Mutating a minibinder against the protein component of bacterial ribonuclease P

The site posed a mixed chemical problem: its strands offered nonpolar and aromatic side chains, bordered by arginines and lysines, so a binder had to cover a greasy patch while accommodating positive charge. The target was the protein component of bacterial ribonuclease P, and the binder had 71 residues.

Target sequence: MNKKHRLSRSADFERAYRQGKSIAGRYAVLYYFNKSGEVGECGPRLGVSVSRKVGGAVVRNRVKRILKEVFRARQERLAPDYDYVIIARTGLAEYIDKNRFEDVSGMVEDLFRRADLIQEAD

Starting binder: SNEEIERLLEILERAAEPIQSIIDRYLGIGEGDDEDEEEIDLSDDMFEELHEEKNYLQDLIRALEKIRNAQ

Co-folded model of the target and the binder:
């Protein structure tokens, strides 16, 4: 994922958790924070959080990679002035293993759609 | 008045804090504690109810902040 769309600083994660809004789904929670008016904004950014409860390091890295790929495929259609954090819930790794990428992508897109973050093309 | 709004904000923020703490532990975020071996007895349904309550309290807080900032 392009570094300009990667949320990496812990303070930015904490800001999304404490000041943002959130939508909970069966396998993931989406936090989103409106950063309109910040100098040097770079469009939508994504952070991914996968706790140790989800699995070992190999499992967690796989989940992170898939979620980043889902975001990359959609980022130009997302509301641009937000920082996004996707948090994996227990069961997401198994869901990823048992389903196609399109199913996982649709599950994540539902979170963005429920939060009214999808921008429709003209 | 702004003083009344600040008091209400303090009350609401204090009400939301323990709910947010439970949500953080359930999701594994915002915690520095890596030694919690206790079994967490929070079902997915209970989490979803608490998450909805947290969102409700946060919506009230945001509404009051808008009123305060408009004065």
């Amino acid at each position: 994922m392009n570094k300009k769309h990667r949320l990496s600083r812990s303070a930015d994660f904490e800001r999304a958790y404490r000041q943002g809004k959130s939508i909970a789904g069966r396998y993931a929670v989406l936090y989103y924070f409106n950063k309109s008016g910040e100098v040097g904004e770079c469009g939508p950014r994504l952070g991914v959080s996968v706790s140790r409860k989800v699995g070992g390091a190999v499992v967690r890295n796989r989940v992170k990679r898939i979620l980043k790929e889902v975001f990359r495929a959609r980022q130009e259609r997302l509301a641009p002035d937000y920082d996004y954090v996707i948090i994996a819930r227990t069961g997401l790794a198994e869901y990823i293993d048992k389903n196609r990428f399109e199913d996982v992508s649709g599950m994540v897109e539902d979170l963005f759609r429920r939060a009214d973050l999808i921008q429709e093309a003209d | 008045s702004n003083e009344e709004i600040e008091r209400l904000l303090e009350i609401l923020e204090r009400a939301a804090e323990p709910i947010q703490s439970i949500i953080d532990r359930y999701l594994g975020i915002g915690e520095g504690d890596d030694e919690d071996e206790e079994e967490i007895d929070l079902s997915d349904d209970m989490f979803e109810e608490l998450h909805e309550e947290k969102n409700y309290l946060q919506d009230l807080i945001r509404a009051l902040e808008k009123i305060r900032n408009a004065q």

All structures and outcomes here were computed by a predictive model, and none was checked by experiment.

In the starting model, binder Leu27, Ile29 and Phe47 shared a target patch formed by Tyr17, Ala24, Val29, Tyr31 and Ile87. From the binder's second helix, His51, Lys54 and Asn55 hydrogen-bonded to target Ser22, while Asp44 and Glu48 paired with target Arg89. Each mutant was made from, and compared with, the baseline, meaning the best design so far.

1. The binder received L27V+F47Q, and the predicted outcome was a large decline in binding. Binder Leu27, in the first helix, had rested on target Val29 and Ile87, and Phe47, in the second, on target Ala24, Val29 and Arg89. The mutant could not be placed reliably. Shortening one side chain and making the other polar may have weakened the nonpolar contact, but their effects were not separated.

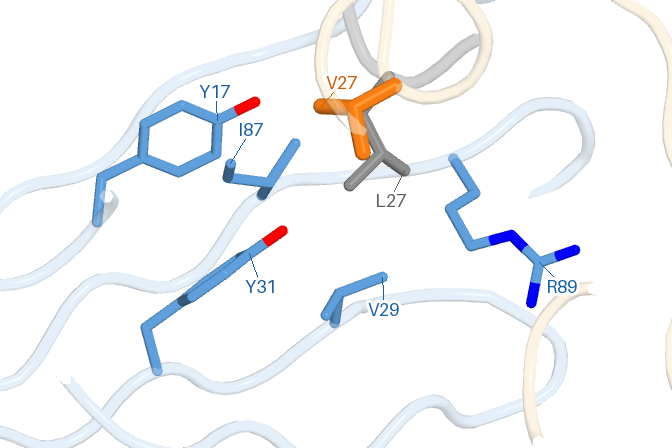
Position of L27V near target Val29, Ile87 and Arg89, with the old side chain gray, the new one orange and target residues blue. In every panel, a dashed line is a polar contact in that particular model; the text goes by what most predictions agree on, which may be fewer bonds.

2. In the Q58V mutant, predicted recognition of the target was better. On the second helix, Gln58 had made no lasting contact, whereas valine lay against target Lys21, plausibly using that lysine's hydrocarbon stretch. Binder Gln20 gained a hydrogen bond to target Tyr31, and Lys54 one to the target's Tyr17 backbone, although the salt bridge from binder Glu48 to Arg89 was among the contacts lost. Q58V entered the baseline.

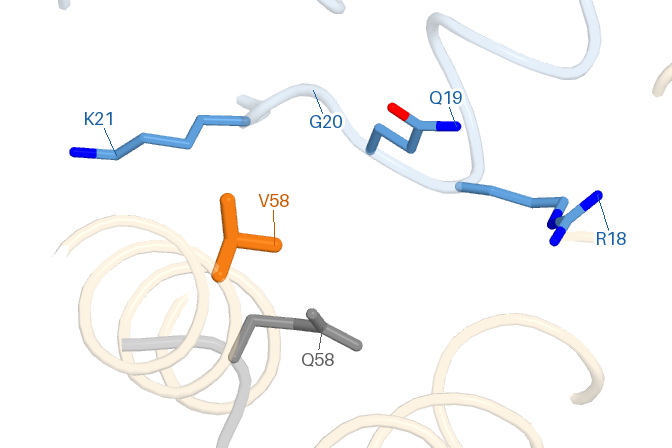
Q58V beside target Gln19, Gly20 and Lys21.

3. Binding after G30E was predicted to be weaker. Neither residue at this binder loop position held a steady contact, and Leu27 even gained a backbone hydrogen bond to target Ser51. The contacts did not explain the decline; the loop may have relied on glycine's flexibility.

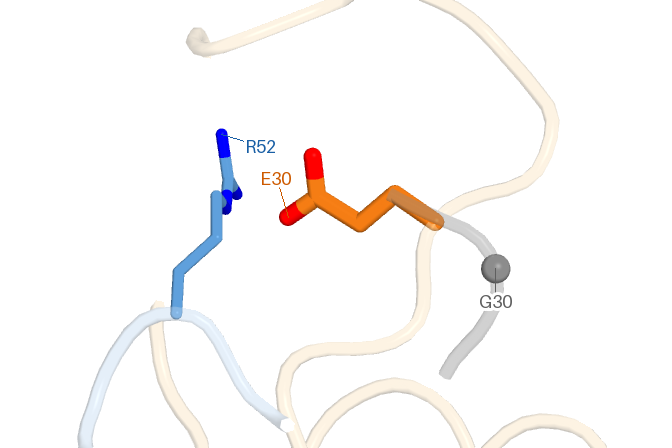
G30E with target Arg52, the old binder superimposed on the new pose.

4. Against the target, the D41E mutant was predicted to perform on par with the baseline. Neither acid engaged the target from this loop position, so an extra methylene presumably mattered little. Asp41 stayed.

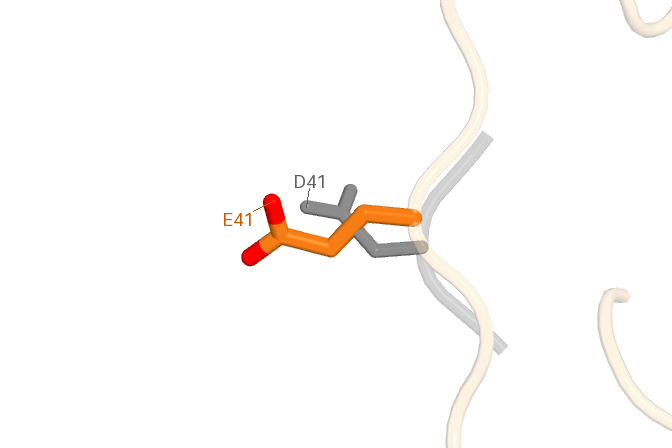
D41E, with no target residue near enough to be drawn.

5. The binder received F47H, and the predicted outcome was an improvement. Phenylalanine had packed against target Ala24, Val29 and Arg89; histidine only grazed them, and binder His51 lost its contact with Val29. A smaller, more polar ring may have suited the edge of the patch, though the contacts themselves showed no gain. F47H was carried forward.

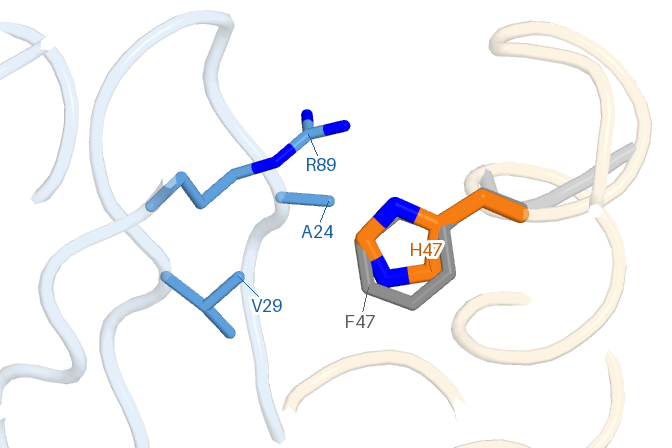
F47H facing target Ala24, Val29 and Arg89.

6. In the R25W+I29Y mutant, predicted recognition was far poorer. Binder Arg25, in the first helix, had only brushed target Lys53, while Ile29, in the loop, had sat against target Tyr17 and Ile87. No dependable binding arrangement emerged. Tyrosine may have been too bulky for that spot, but the tryptophan could also have been responsible.

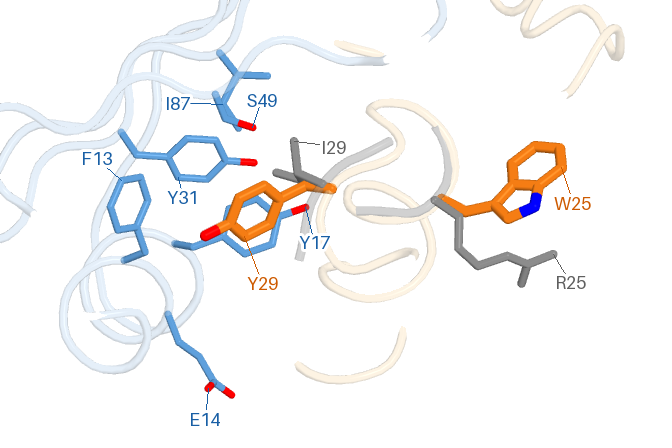
R25W+I29Y, with target Tyr17, Tyr31, Ser49 and Ile87.

7. Binding after E17D was predicted to be about the same. Binder Glu17, in the first helix, had no persistent partner, and aspartate came only marginally into contact with target Arg18. The charge was conserved at an apparently peripheral position, and the baseline stood.

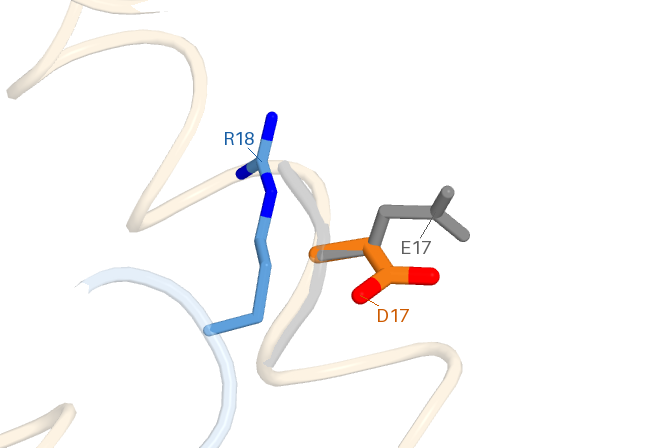
E17D near target Arg18.

8. The H51F mutant was predicted to perform far worse than the baseline. Binder His51 had hydrogen-bonded to target Ser22 while packing against Ser22, Ala24 and Tyr31. Phenylalanine touched Ala24 and Val29 but could not make that bond. Binder Gln20 also lost contact with target Tyr31, and Arg62 with the target's Gln19 backbone, suggesting that the larger, nonpolar ring disturbed the wider fit.

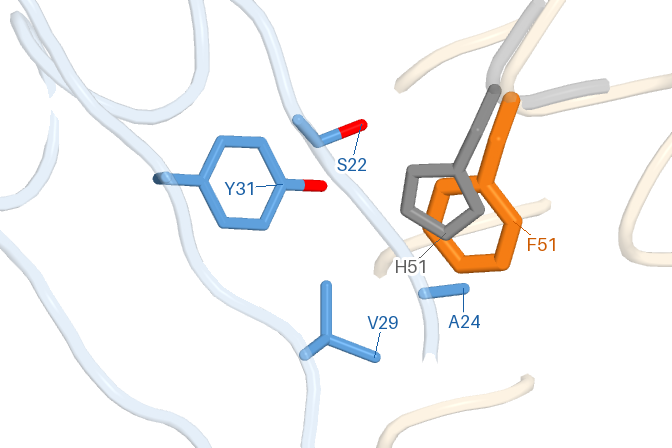
H51F among target Ser22, Ala24, Val29 and Tyr31.

9. The binder received N55W, and the predicted outcome was a steep decline. Binder Asn55 had lain against target Lys21 and hydrogen-bonded to the backbone of Ser22. With tryptophan, the model settled on no trustworthy complex. The indole was probably too large for a position so close to the target strand.

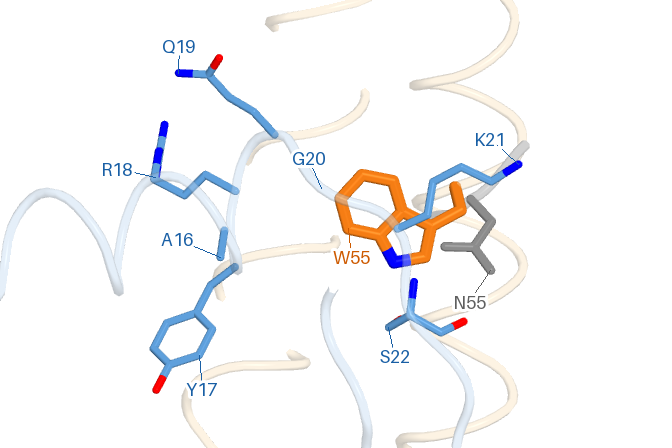
N55W overlaid on the earlier pose, near target Gly20, Lys21 and Ser22.

10. In the G28T+N55S mutant, predicted recognition was much poorer. Gly28, in the binder loop, had skimmed target Ser51 and Lys53, and Asn55 had held target Lys21 and Ser22. The mutant's placement was uncertain. Branched threonine could have strained the loop, or serine could have been a poor substitute for the amide; the pair left this unresolved.

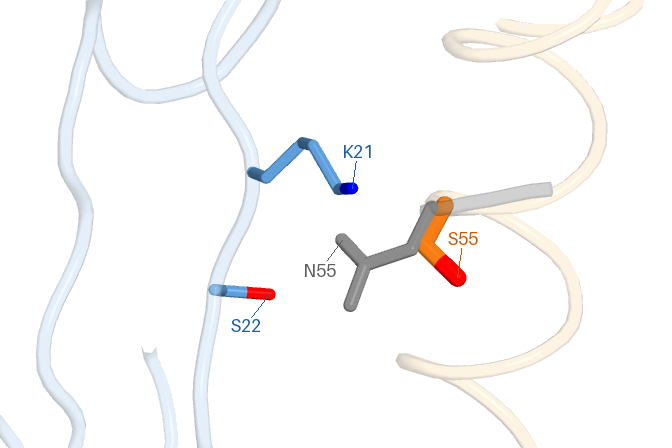
N55S overlaid on the earlier pose, beside target Lys21 and Ser22.

11. Binding after R62Y was predicted to be weaker. Binder Arg62, late in the second helix, had hydrogen-bonded to the backbone of target Gln19. Tyrosine preserved that bond and added packing against target Lys21, so the contacts left the loss unexplained. A flexible, charged donor may have suited this rim better.

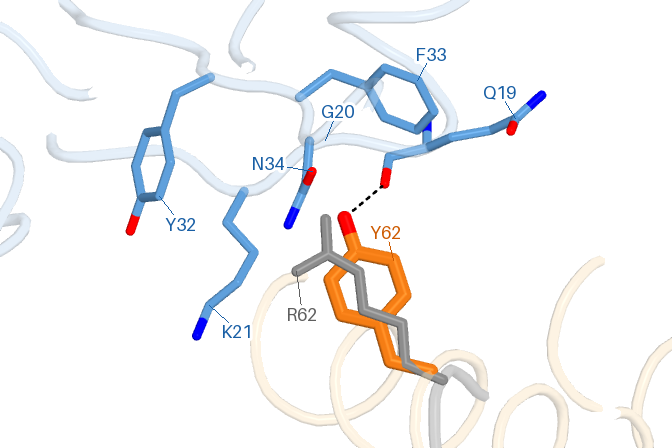
R62Y near target Gln19, Gly20 and Lys21.

12. The K54L+R62E mutant was predicted to fare far worse than the baseline. Binder Lys54 had hydrogen-bonded to the backbone of target Tyr17 and Arg18, and Arg62 to that of Gln19. No credible pose remained. Neither leucine nor ionized glutamate can donate a side-chain hydrogen bond to a carbonyl, a plausible cause, though neither mutation was tested alone.

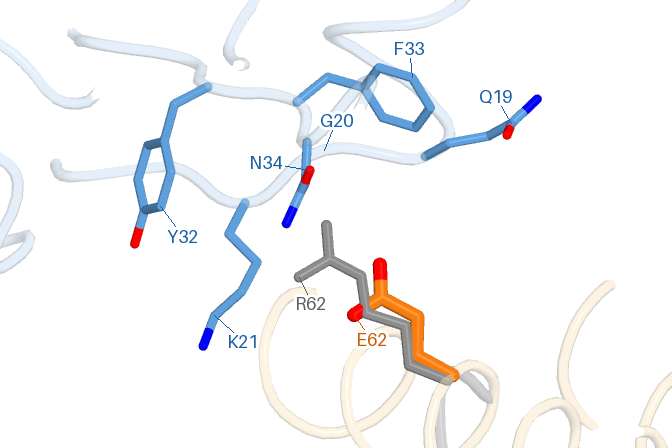
R62E overlaid on the earlier pose, near target Gln19, Gly20 and Lys21.

13. The binder received G30H+N55S, and the predicted outcome was a large decline. The loop's light contact through Gly30 with target Glu14 and Tyr17 disappeared, and the binder shifted. Ser55 retained the contacts of Asn55 with target Lys21 and the Ser22 backbone. Together with G30E, this cast suspicion on replacing the glycine, without clearing the serine.

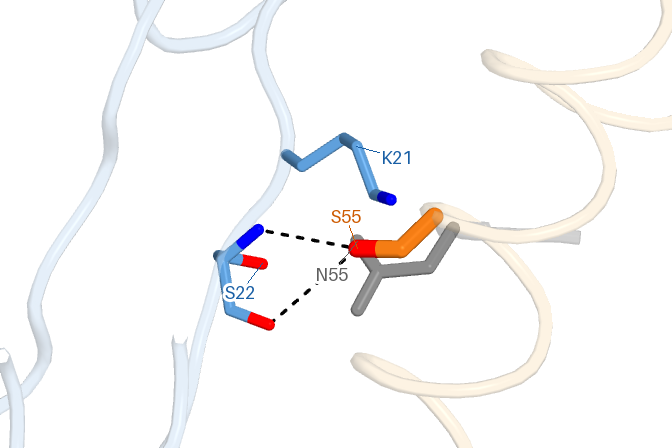
N55S against target Lys21 and Ser22.

14. In the D24M+D44E mutant, predicted recognition was better. Binder Asp24, in the first helix, had by then lost its starting salt bridge to target Arg18 and had no steady partner. Methionine reached target Tyr17 and Ile87, while Glu44 kept the salt bridge of Asp44 to target Arg89. Binder Ile29 left Tyr17, and the backbone of Leu27 and Gly28 gained hydrogen bonds to target Ser51 and Arg52, respectively. Better nonpolar coverage was a likely contributor, but neither mutation was isolated. Both joined the baseline.

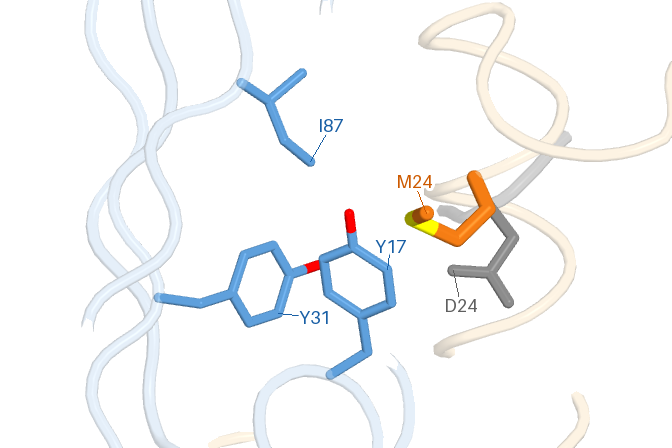
D24M beside target Tyr17, Tyr31 and Ile87.

15. Binding after I29V was predicted to be essentially unchanged. Binder Ile29 had contacted target Ser49, Val50, Ser51 and Ile87; valine kept only Ser51 and Ile87. Binder Asp33 gained a salt bridge to target Arg52, but Glu31 approached the like-charged target Glu14, and His51 lost contact with target Tyr31. These changes may have cancelled out. Ile29 was retained.

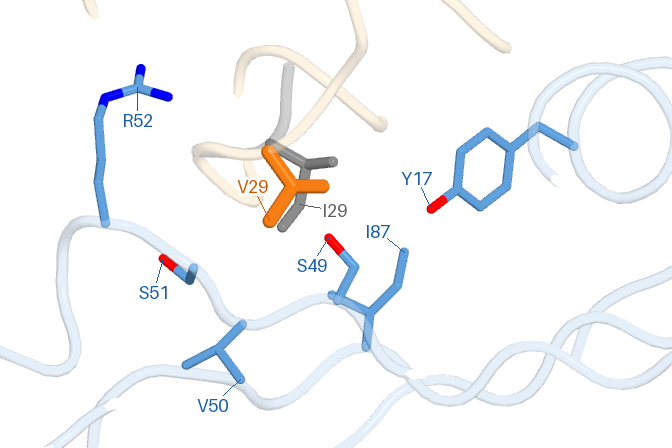
I29V near target Ser49, Val50, Ser51 and Ile87.

16. The E17M+N55I mutant was predicted to perform far below the baseline. Binder Glu17 had scarcely met target Arg18, whereas Asn55 had engaged target Lys21 and the Ser22 backbone. The model found no convincing placement. Isoleucine's inability to make the side-chain hydrogen bond seemed the likelier cause, although methionine's part was unknown.

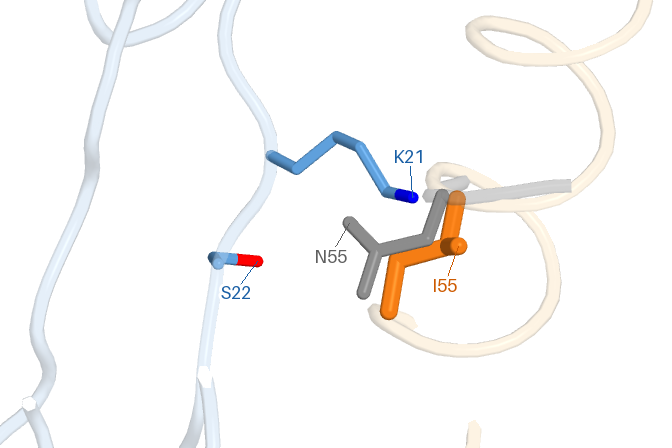
N55I overlaid on the earlier pose, beside target Lys21 and Ser22.

17. The binder received H51N, and the predicted outcome was a decline. Asparagine kept the hydrogen bond to target Ser22 but gave up histidine's packing against target Ala24 and Tyr31. The bond alone was apparently not enough.

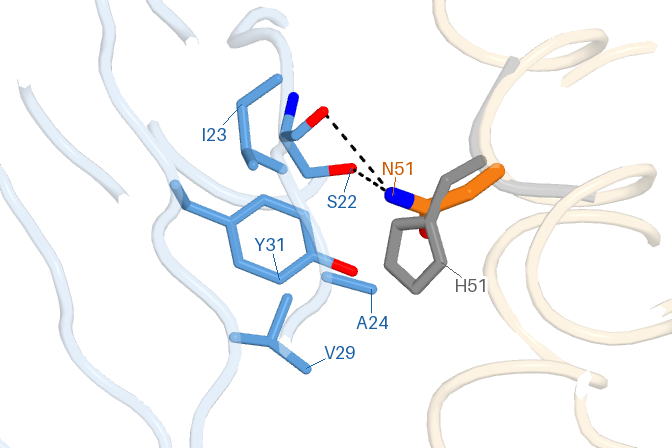
H51N facing target Ser22, Ala24 and Tyr31.

18. In the H51S mutant, predicted recognition was poorer. Serine made only glancing contact with target Ser22 and Ala24, losing both the hydrogen bond and the ring's packing, though binder Lys54 gained a bond to the target's Gly20 backbone. The decline was smaller than with phenylalanine, suggesting that an ill-fitting ring cost more than an underfilled space.

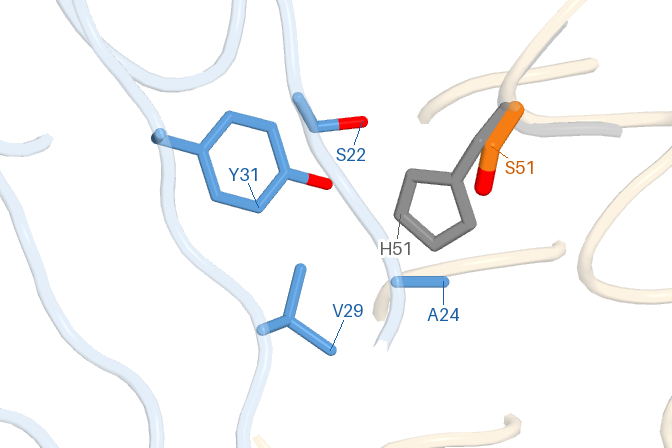
H51S near target Ser22, Ala24 and Tyr31.

The best design came from mutant 14 and carried D24M+D44E+F47H+Q58V. Its modelled interface was confident, and its predicted binding was far better than that of the starting binder.

Final binder: SNEEIERLLEILERAAEPIQSIIMRYLGIGEGDDEDEEEIDLSEDMHEELHEEKNYLVDLIRALEKIRNAQ

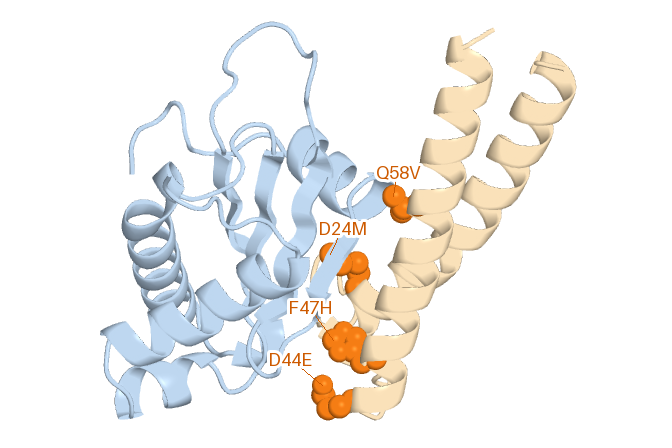
The final complex, with the target pale blue, the binder pale orange and side chains that differ from the start as orange spheres.

The predictions favored nonpolar side chains at binder positions 24, 27 and 29, covering target Tyr17, Val29 and Ile87, with valine tolerated at 29. They favored keeping the loop glycines: Gly28 bonded to target Arg52 through its backbone, and replacing Gly30 with glutamate was unfavorable. An acid at 44 paired with target Arg89, and binder Gln20 bonded to Tyr31.

Along the second helix, the predictions favored histidine at 47, valine at 58 against target Lys21, and especially histidine at 51, which combined a bond to target Ser22 with ring packing. Lys54, Asn55 and Arg62 supplied donors to the target backbone, and Asp59 paired with Lys21. The predictions argued against phenylalanine or small polar residues at 51, tryptophan at 55 and tyrosine at 62 and, less certainly because the mutations came in pairs, against bulk at 28 or 29 and removing the backbone-binding donors.